# Fitting a minibinder to ribosomal protein L18e

A methionine on a helix near the end of the target's chain marked this binding site, a hydrophobic surface mixed with charged side chains. The target was the archaeal 50S ribosomal protein L18e. Nothing was tested at the bench: all structures and changes in binding were a model's predictions.

The target's sequence was: MTKTNKEVLQMITNLKNMESKLISRVADEISRTGKKGREVNLTRLNRFTKENETIIVPGKVLGGGDIDHKITISALKFSRGALSKLEKSGSKIVPLYELMKEPVQGKKIRIIG

The 71-residue binder started as: SEEEAEVLLARLALLLAILIAVEGLPEDSEKTEKRTFIDKNGNEYKMTMNVYREGDSYWFEVDVEKKPANQ

The two are predicted to dock like this:
């Protein structure tokens, strides 16, 4: 039987439950309200972002256009064309659930979509 | 662990910010959320998150302060 630290486990369990509920709510809201205007192509990303910015798209990133600078980007989905071009620009593609493992304190993060 | 709690708090803040952005804010407005959590050792974690609308996009910031329990 594995021993656990009940003190730390209780707080972490509560936070994980809150996180799980919020993830579900975010997914529901994106699916319900994102039927239009939640697809962002690279032309728009190139125009409205700067090198080394951290970007979240609550929707899908499409491969239309090009991007000429590197960004750190997280989205619900990426087309194959978008993935290819973002990698070619040196951009960092991070799954939405992993972006939060990076230090975000003291940083400005842009949400486009 | 202590680092895990801070990471989870930052995740919570980011998820709330995404939800705020999806629901939408009036142009040039902002929304601030503050939450306090206390672990069983008495350490206090204060999370302050801000979402600001600028044009067609939103800016997100978070600050997580930890106040250790008194000895």
């Amino acid at each position: 039987m594995t021993k656990t630290n009940k003190e730390v486990l209780q707080m972490i369990t509560n936070l994980k439950n809150m996180e799980s509920k919020l993830i579900s709510r975010v997914a529901d809201e994106i699916s319900r309200t994102g039927k239009k205007g939640r697809e962002v192509n690279l032309t728009r990303l190139n125009r409205f972002t700067k090198e080394n910015e951290t970007i979240i798209v609550p929707g899908k990133v499409l491969g239309g256009g090009d991007i000429d600078h590197k960004i750190t980007i997280s989205a619900l989905k990426f087309s194959r064309g978008a993935l290819s071009k973002l990698e070619k620009s040196g951009s960092k593609i991070v799954p939405l659930y992993e972006l939060m493992k990076e230090p975000v304190q003291g940083k400005k993060i842009r949400i486009i979509g | 662990s202590e680092e895990e709690a801070e990471v989870l708090l930052a995740r919570l803040a980011l998820l709330l910010a995404i939800l705020i952005a999806v629901e939408g804010l009036p142009e040039d407005s902002e929304k601030t959320e503050k939450r306090t959590f206390i672990d069983k050792n008495g350490n206090e974690y204060k999370m302050t998150m801000n979402v600001y609308r600028e044009g067609d996009s939103y800016w997100f910031e978070v600050d997580v302060e930890k106040k250790p329990a008194n000895q």

The binder laid its first helix against the target's helices, reaching that methionine, Met100, while its third strand paired with the backbone of target Ile109 and Ile111. Each design carried mutations to the best binder so far, which I'll call the reference.

## The helix and its partners

Given leucine 16 to arginine, the model expected greatly diminished binding. The leucine had rested against target Leu22. The mutant could not be placed on the target with confidence, so there were no new contacts to explain the drop, and the reference stood.

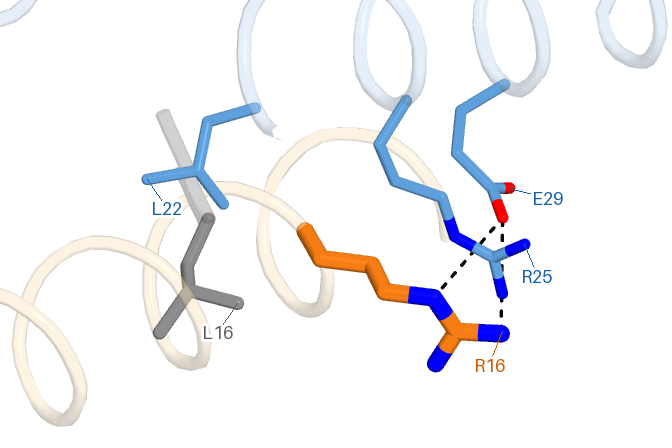
Leucine 16 (gray) to arginine (orange), with target Leu22, Arg25 and Glu29 in blue. Here and below, any dashes link polar atoms that lie close in one sampled model; a bond that most other predictions lack is treated as absent in the text.

For leucine 16 to arginine together with valine 22 to leucine and valine 64 to isoleucine, the predicted change in binding was an increase. Binder Leu22 kept the valine's contacts with target Glu29, Arg38 and Pro58 and added Ile30, while binder Ile64 retained a backbone hydrogen bond to target Gln105. The longer leucine may have anchored the helix enough to tolerate an arginine beside the target's like-charged Arg25, though neither added mutation was tried alone. This design became the reference.

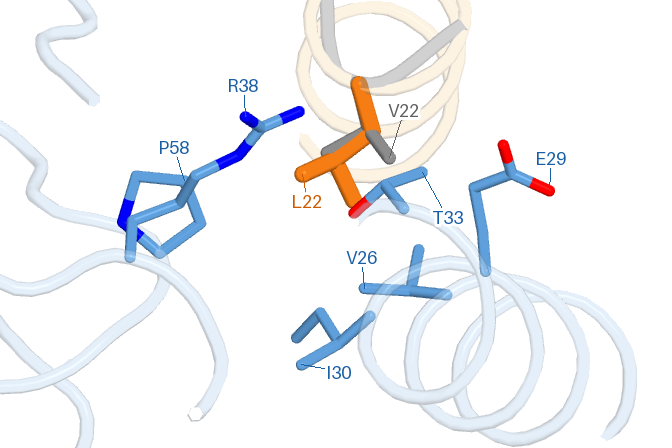
Valine 22 to leucine, with target Glu29, Ile30, Arg38 and Pro58.

Relative to that reference, alanine 10 to glycine with leucine 12 to isoleucine was predicted to bind better. Position 10 only grazed the target either way. Binder Ile12 still met target Met18, Glu19 and Leu22 and now reached the target's Leu15, so its branching perhaps suited this surface. Binder Arg11 also gained a hydrogen bond to the backbone of target Met100. The credit could not be divided, and both mutations were carried forward.

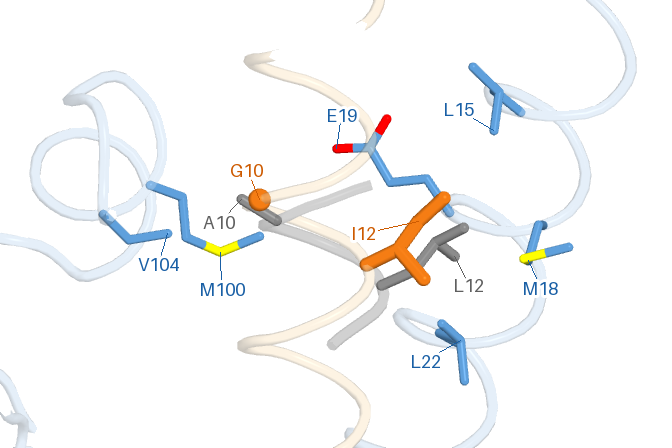
Leucine 12 to isoleucine and alanine 10 to glycine, with target Leu15, Met18, Leu22 and Val104.

## The edges of the helix

Per the model, alanine 5 to valine with glutamate 23 to glutamine probably left recognition of the target intact. The valine picked up target Met11, while the glutamine gave up a salt bridge to target Arg25. Gain and loss may have cancelled, or both may have mattered little. Neither mutation was kept.

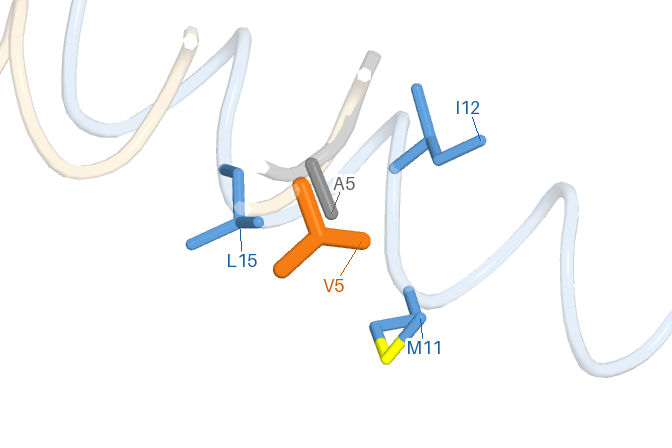
Alanine 5 to valine, with target Met11, Ile12 and Leu15.

Given glutamate 4 to phenylalanine, the model expected essentially unaltered binding. The glutamate had no lasting contact in this reference, and the ring leaned on target Lys16. A flexible lysine presumably offered it little burial, and the reference stayed.

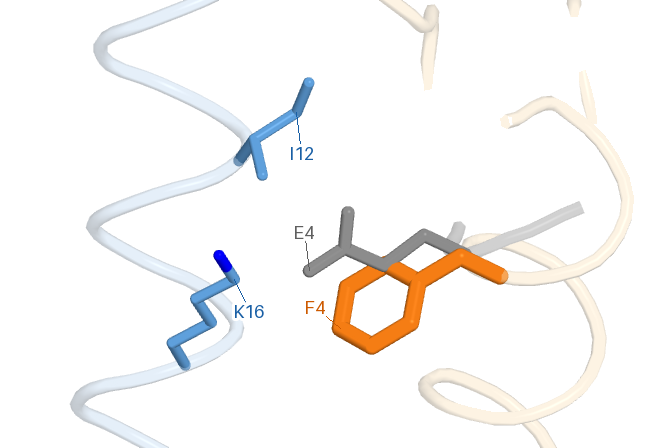
Glutamate 4 to phenylalanine, with target Ile12 and Lys16.

For leucine 19 to glutamate, the computed change in binding was negligible. The leucine had spanned target Arg25, Val26 and Glu29, whereas the glutamate engaged only the arginine, forming a salt bridge. Charge pairing apparently made up for lost packing and no more, so the leucine remained.

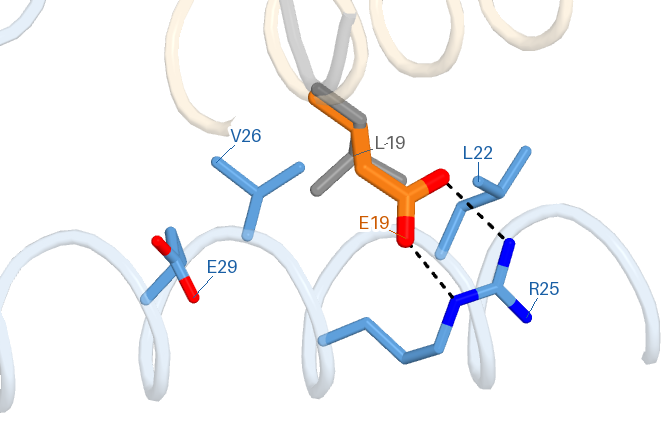
Leucine 19 to glutamate, with target Arg25, Val26 and Glu29.

## The third strand and the target loop

Relative to the reference, valine 62 to alanine was predicted to bind better. The alanine still touched target Val104, but a backbone hydrogen bond to target Gly106 disappeared. These contacts did not explain the gain. The design became the reference.

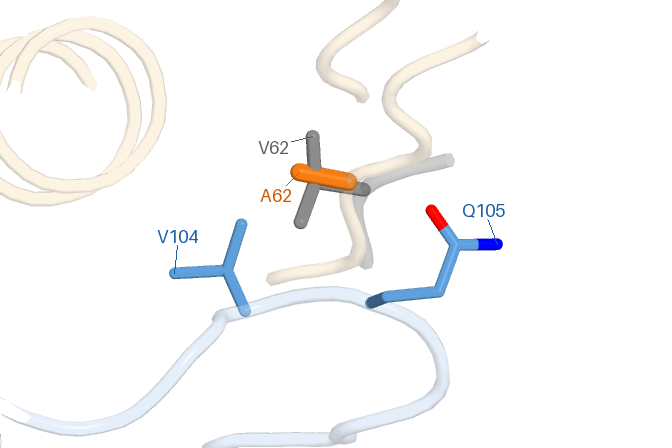
Valine 62 to alanine, with target Val104 and Gln105.

## The middle and far end of the helix

In the model, leucine 19 to glutamate with glutamate 23 to glutamine probably left recognition much as it was. Position 19 again traded packing for a salt bridge to target Arg25. Binder Gln23 replaced a like-charge encounter with target Glu29 by a hydrogen bond. The chemistry looked attractive, but the reference held.

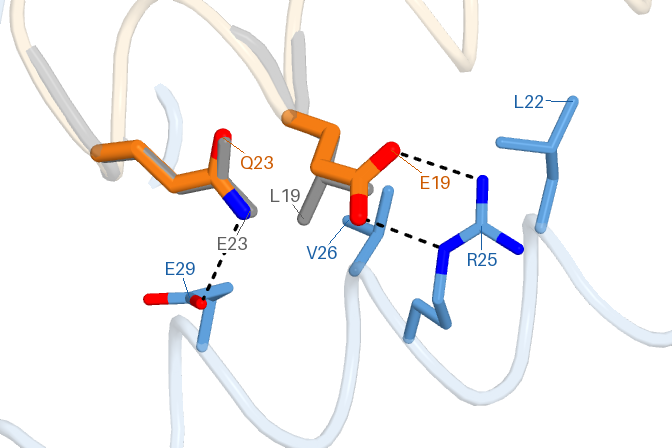
Leucine 19 to glutamate and glutamate 23 to glutamine, with target Arg25, Val26 and Glu29.

Given leucine 14 to alanine, leucine 22 to serine and glutamate 33 to threonine, the model expected far weaker binding. Binder Ala14 touched target Met100 instead of Ile56 and Ile109. The serine hydrogen-bonded to target Glu29 but let go of Ile30, Arg38 and Pro58. Position 33 had no stable contact either way, so lost hydrophobic packing at the other two seemed the likely cause. The design was dropped.

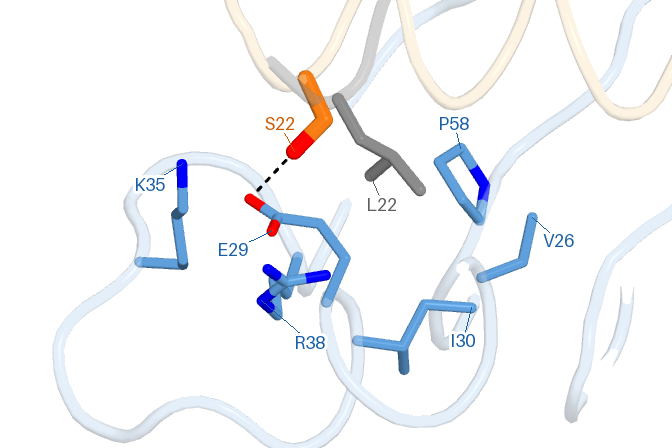
Leucine 22 to serine, with target Glu29, Ile30, Arg38 and Pro58.

For leucine 19 to glutamate with isoleucine 38 to threonine, the predicted change in binding was a decrease. The glutamate made its familiar trade at target Arg25, harmless in earlier designs, so suspicion fell on binder position 38. Neither residue there held on to the target, but isoleucine may have supported the binder's own sheet. The reference stayed.

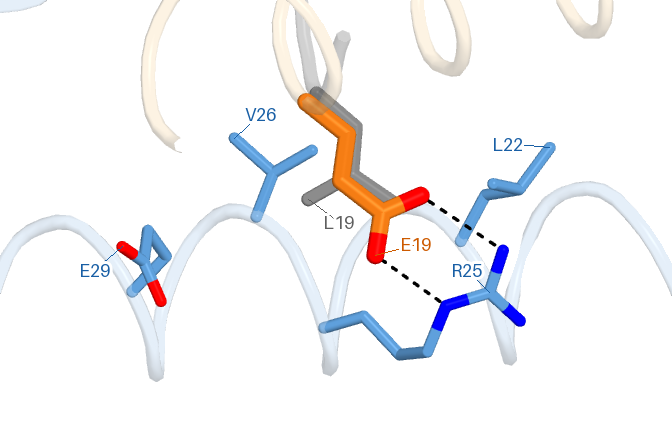
Leucine 19 to glutamate, with target Leu22, Arg25, Val26 and Glu29.

Relative to the reference, leucine 15 to arginine was predicted to bind far worse. The leucine had nestled among target Glu19, Leu22, Ile23 and Met100. The arginine instead lay against the target's positive Arg25, and the binder shifted, losing contacts near the start of its helix. That largely nonpolar patch apparently could not house a long, charged side chain, and the mutation was discarded.

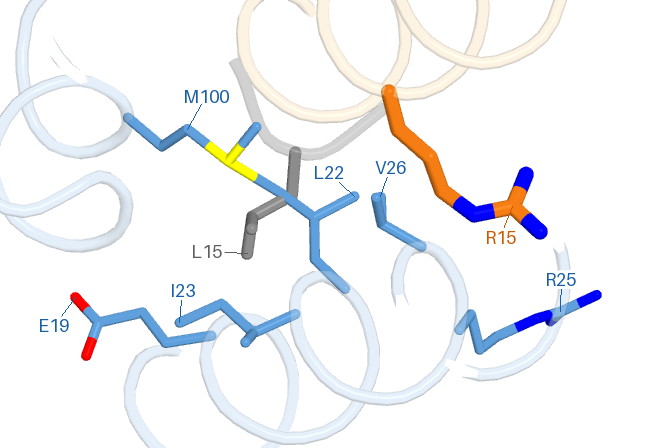
Leucine 15 to arginine, with target Leu22, Ile23, Arg25 and Met100.

Per the model, leucine 22 to isoleucine with isoleucine 38 to aspartate probably impaired recognition severely. No reliable complex emerged to show what became of the leucine's contacts around target Ile30. Branching near the helix backbone, an aspartate in the first strand, or both could have been responsible. Neither was kept.

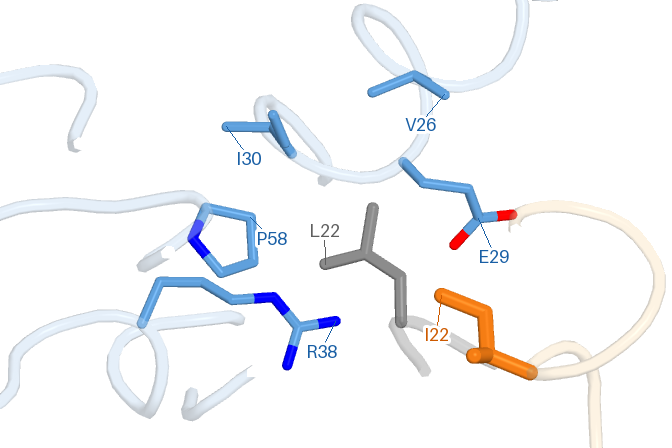
Leucine 22 to isoleucine, overlaid on the reference pose, with target Ile30, Arg38 and Pro58.

Given leucine 14 to tryptophan, the model expected sharply diminished binding. The ring kept target Ile56 and Ile109 and added Leu99, Met100 and Val104, yet binder Arg11 lost its hydrogen bond to the target backbone. Touching more residues may here have meant crowding them, and the leucine stayed.

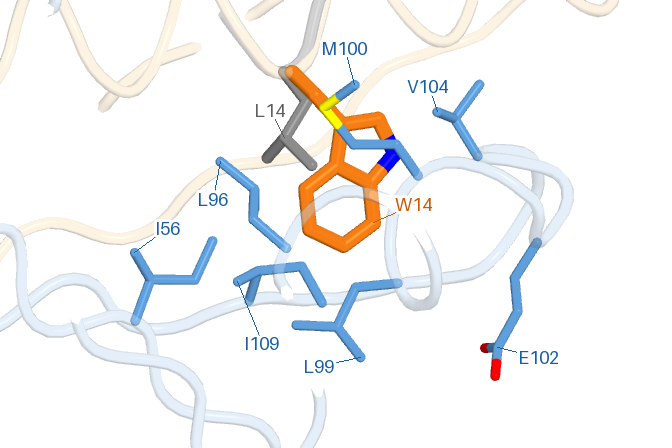
Leucine 14 to tryptophan, with target Ile56, Leu99, Met100, Val104 and Ile109.

For leucine 14 to asparagine with leucine 15 to phenylalanine, the computed change in binding was a large decrease. The asparagine left target Ile56 and Ile109 for Met100, and the phenylalanine retained only target Glu19 and Ile23. Hydrogen bonds from binder Arg11 and Leu22 also vanished. Polarity at one position, bulk at the other, or both plausibly spoiled the fit, and the design was set aside.

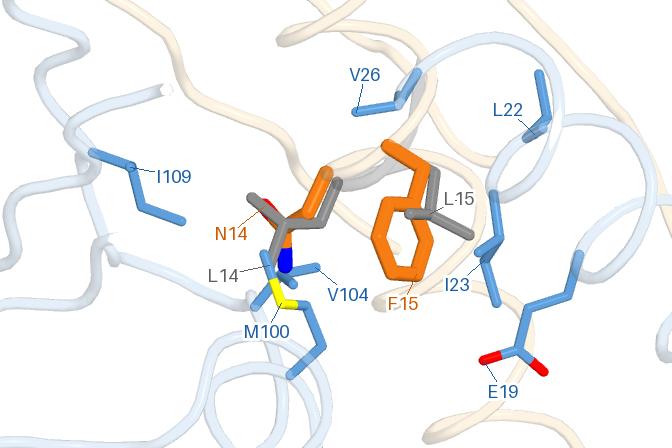
Leucine 14 to asparagine and leucine 15 to phenylalanine, with target Glu19, Ile23, Met100 and Ile109.

## The sheet and its surroundings

Relative to the reference, lysine 31 to valine was predicted to bind about the same. Neither side chain at this first-strand position made a persistent target contact, and the lysine remained.

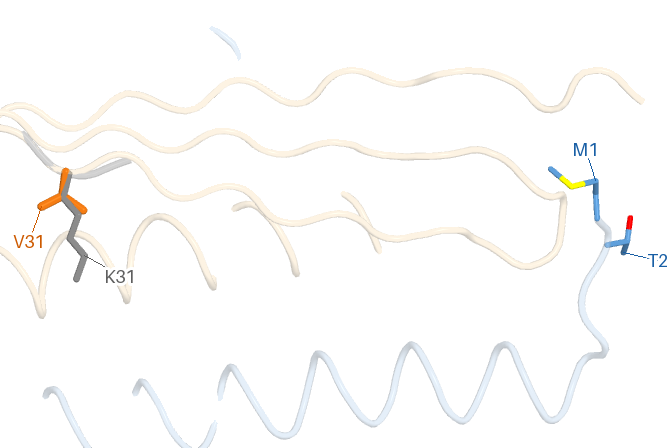
Lysine 31 to valine, with target Met1 and Thr2.

According to the model, arginine 11 to lysine, tyrosine 58 to phenylalanine and tryptophan 59 to aspartate together probably did great harm to recognition. The arginine had linked target Glu19 and Met100, the tyrosine's backbone had paired with target Ile111, and the tryptophan had covered target Glu53, Lys108, Ile109 and Arg110. Losing that broad ring or the arginine's bonds might have mattered, but the mutant's placement was too uncertain to say. The reference stood.

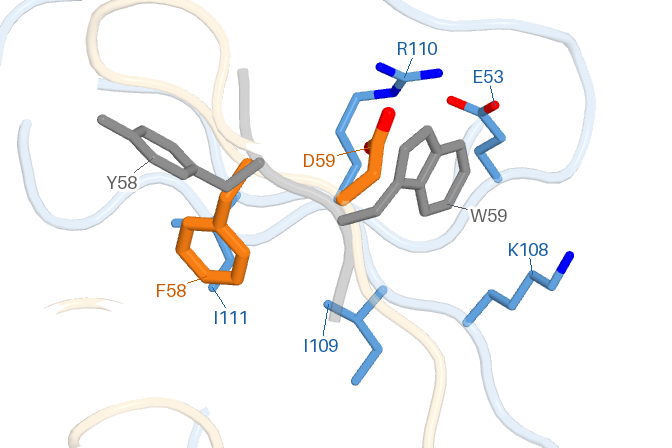
Tryptophan 59 to aspartate and tyrosine 58 to phenylalanine, overlaid on the reference pose, with target Glu53, Lys108, Arg110 and Ile111.

## The whole interface

The best design carried Gly10, Ile12, Arg16, Leu22, Ala62 and Ile64. Its interface was modelled with confidence, and it was predicted to bind far better than the start.

Its sequence was: SEEEAEVLLGRIALLRAILIALEGLPEDSEKTEKRTFIDKNGNEYKMTMNVYREGDSYWFEADIEKKPANQ

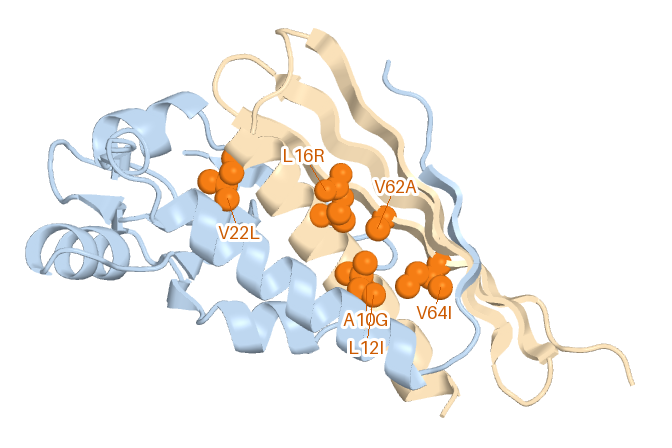
The final complex, with the target pale blue, the binder pale orange and the mutated side chains as orange spheres.

So what did this target want? The predictions favored medium-sized aliphatic side chains along the binder's helix: Leu14 against target Ile56 and Ile109, Leu15 against target Ile23 and Met100, Leu22 reaching target Ile30, and Ile12 beside target Met18. The favored design also kept binder Arg11 paired with target Glu19, and a third strand bonded backbone to backbone, bearing the broad Trp59 and a small residue at 62.

Extra contacts at binder positions 4 and 5, or new polar pairings at 19 and 23, brought no predicted benefit. The predictions argued against tryptophan at 14 and arginine at 15. Less certainly, because the mutations came in groups, they also argued against small or polar residues at 14 and 22, a ring at 15, isoleucine at 22, and replacing binder Arg11, Ile38 or Trp59.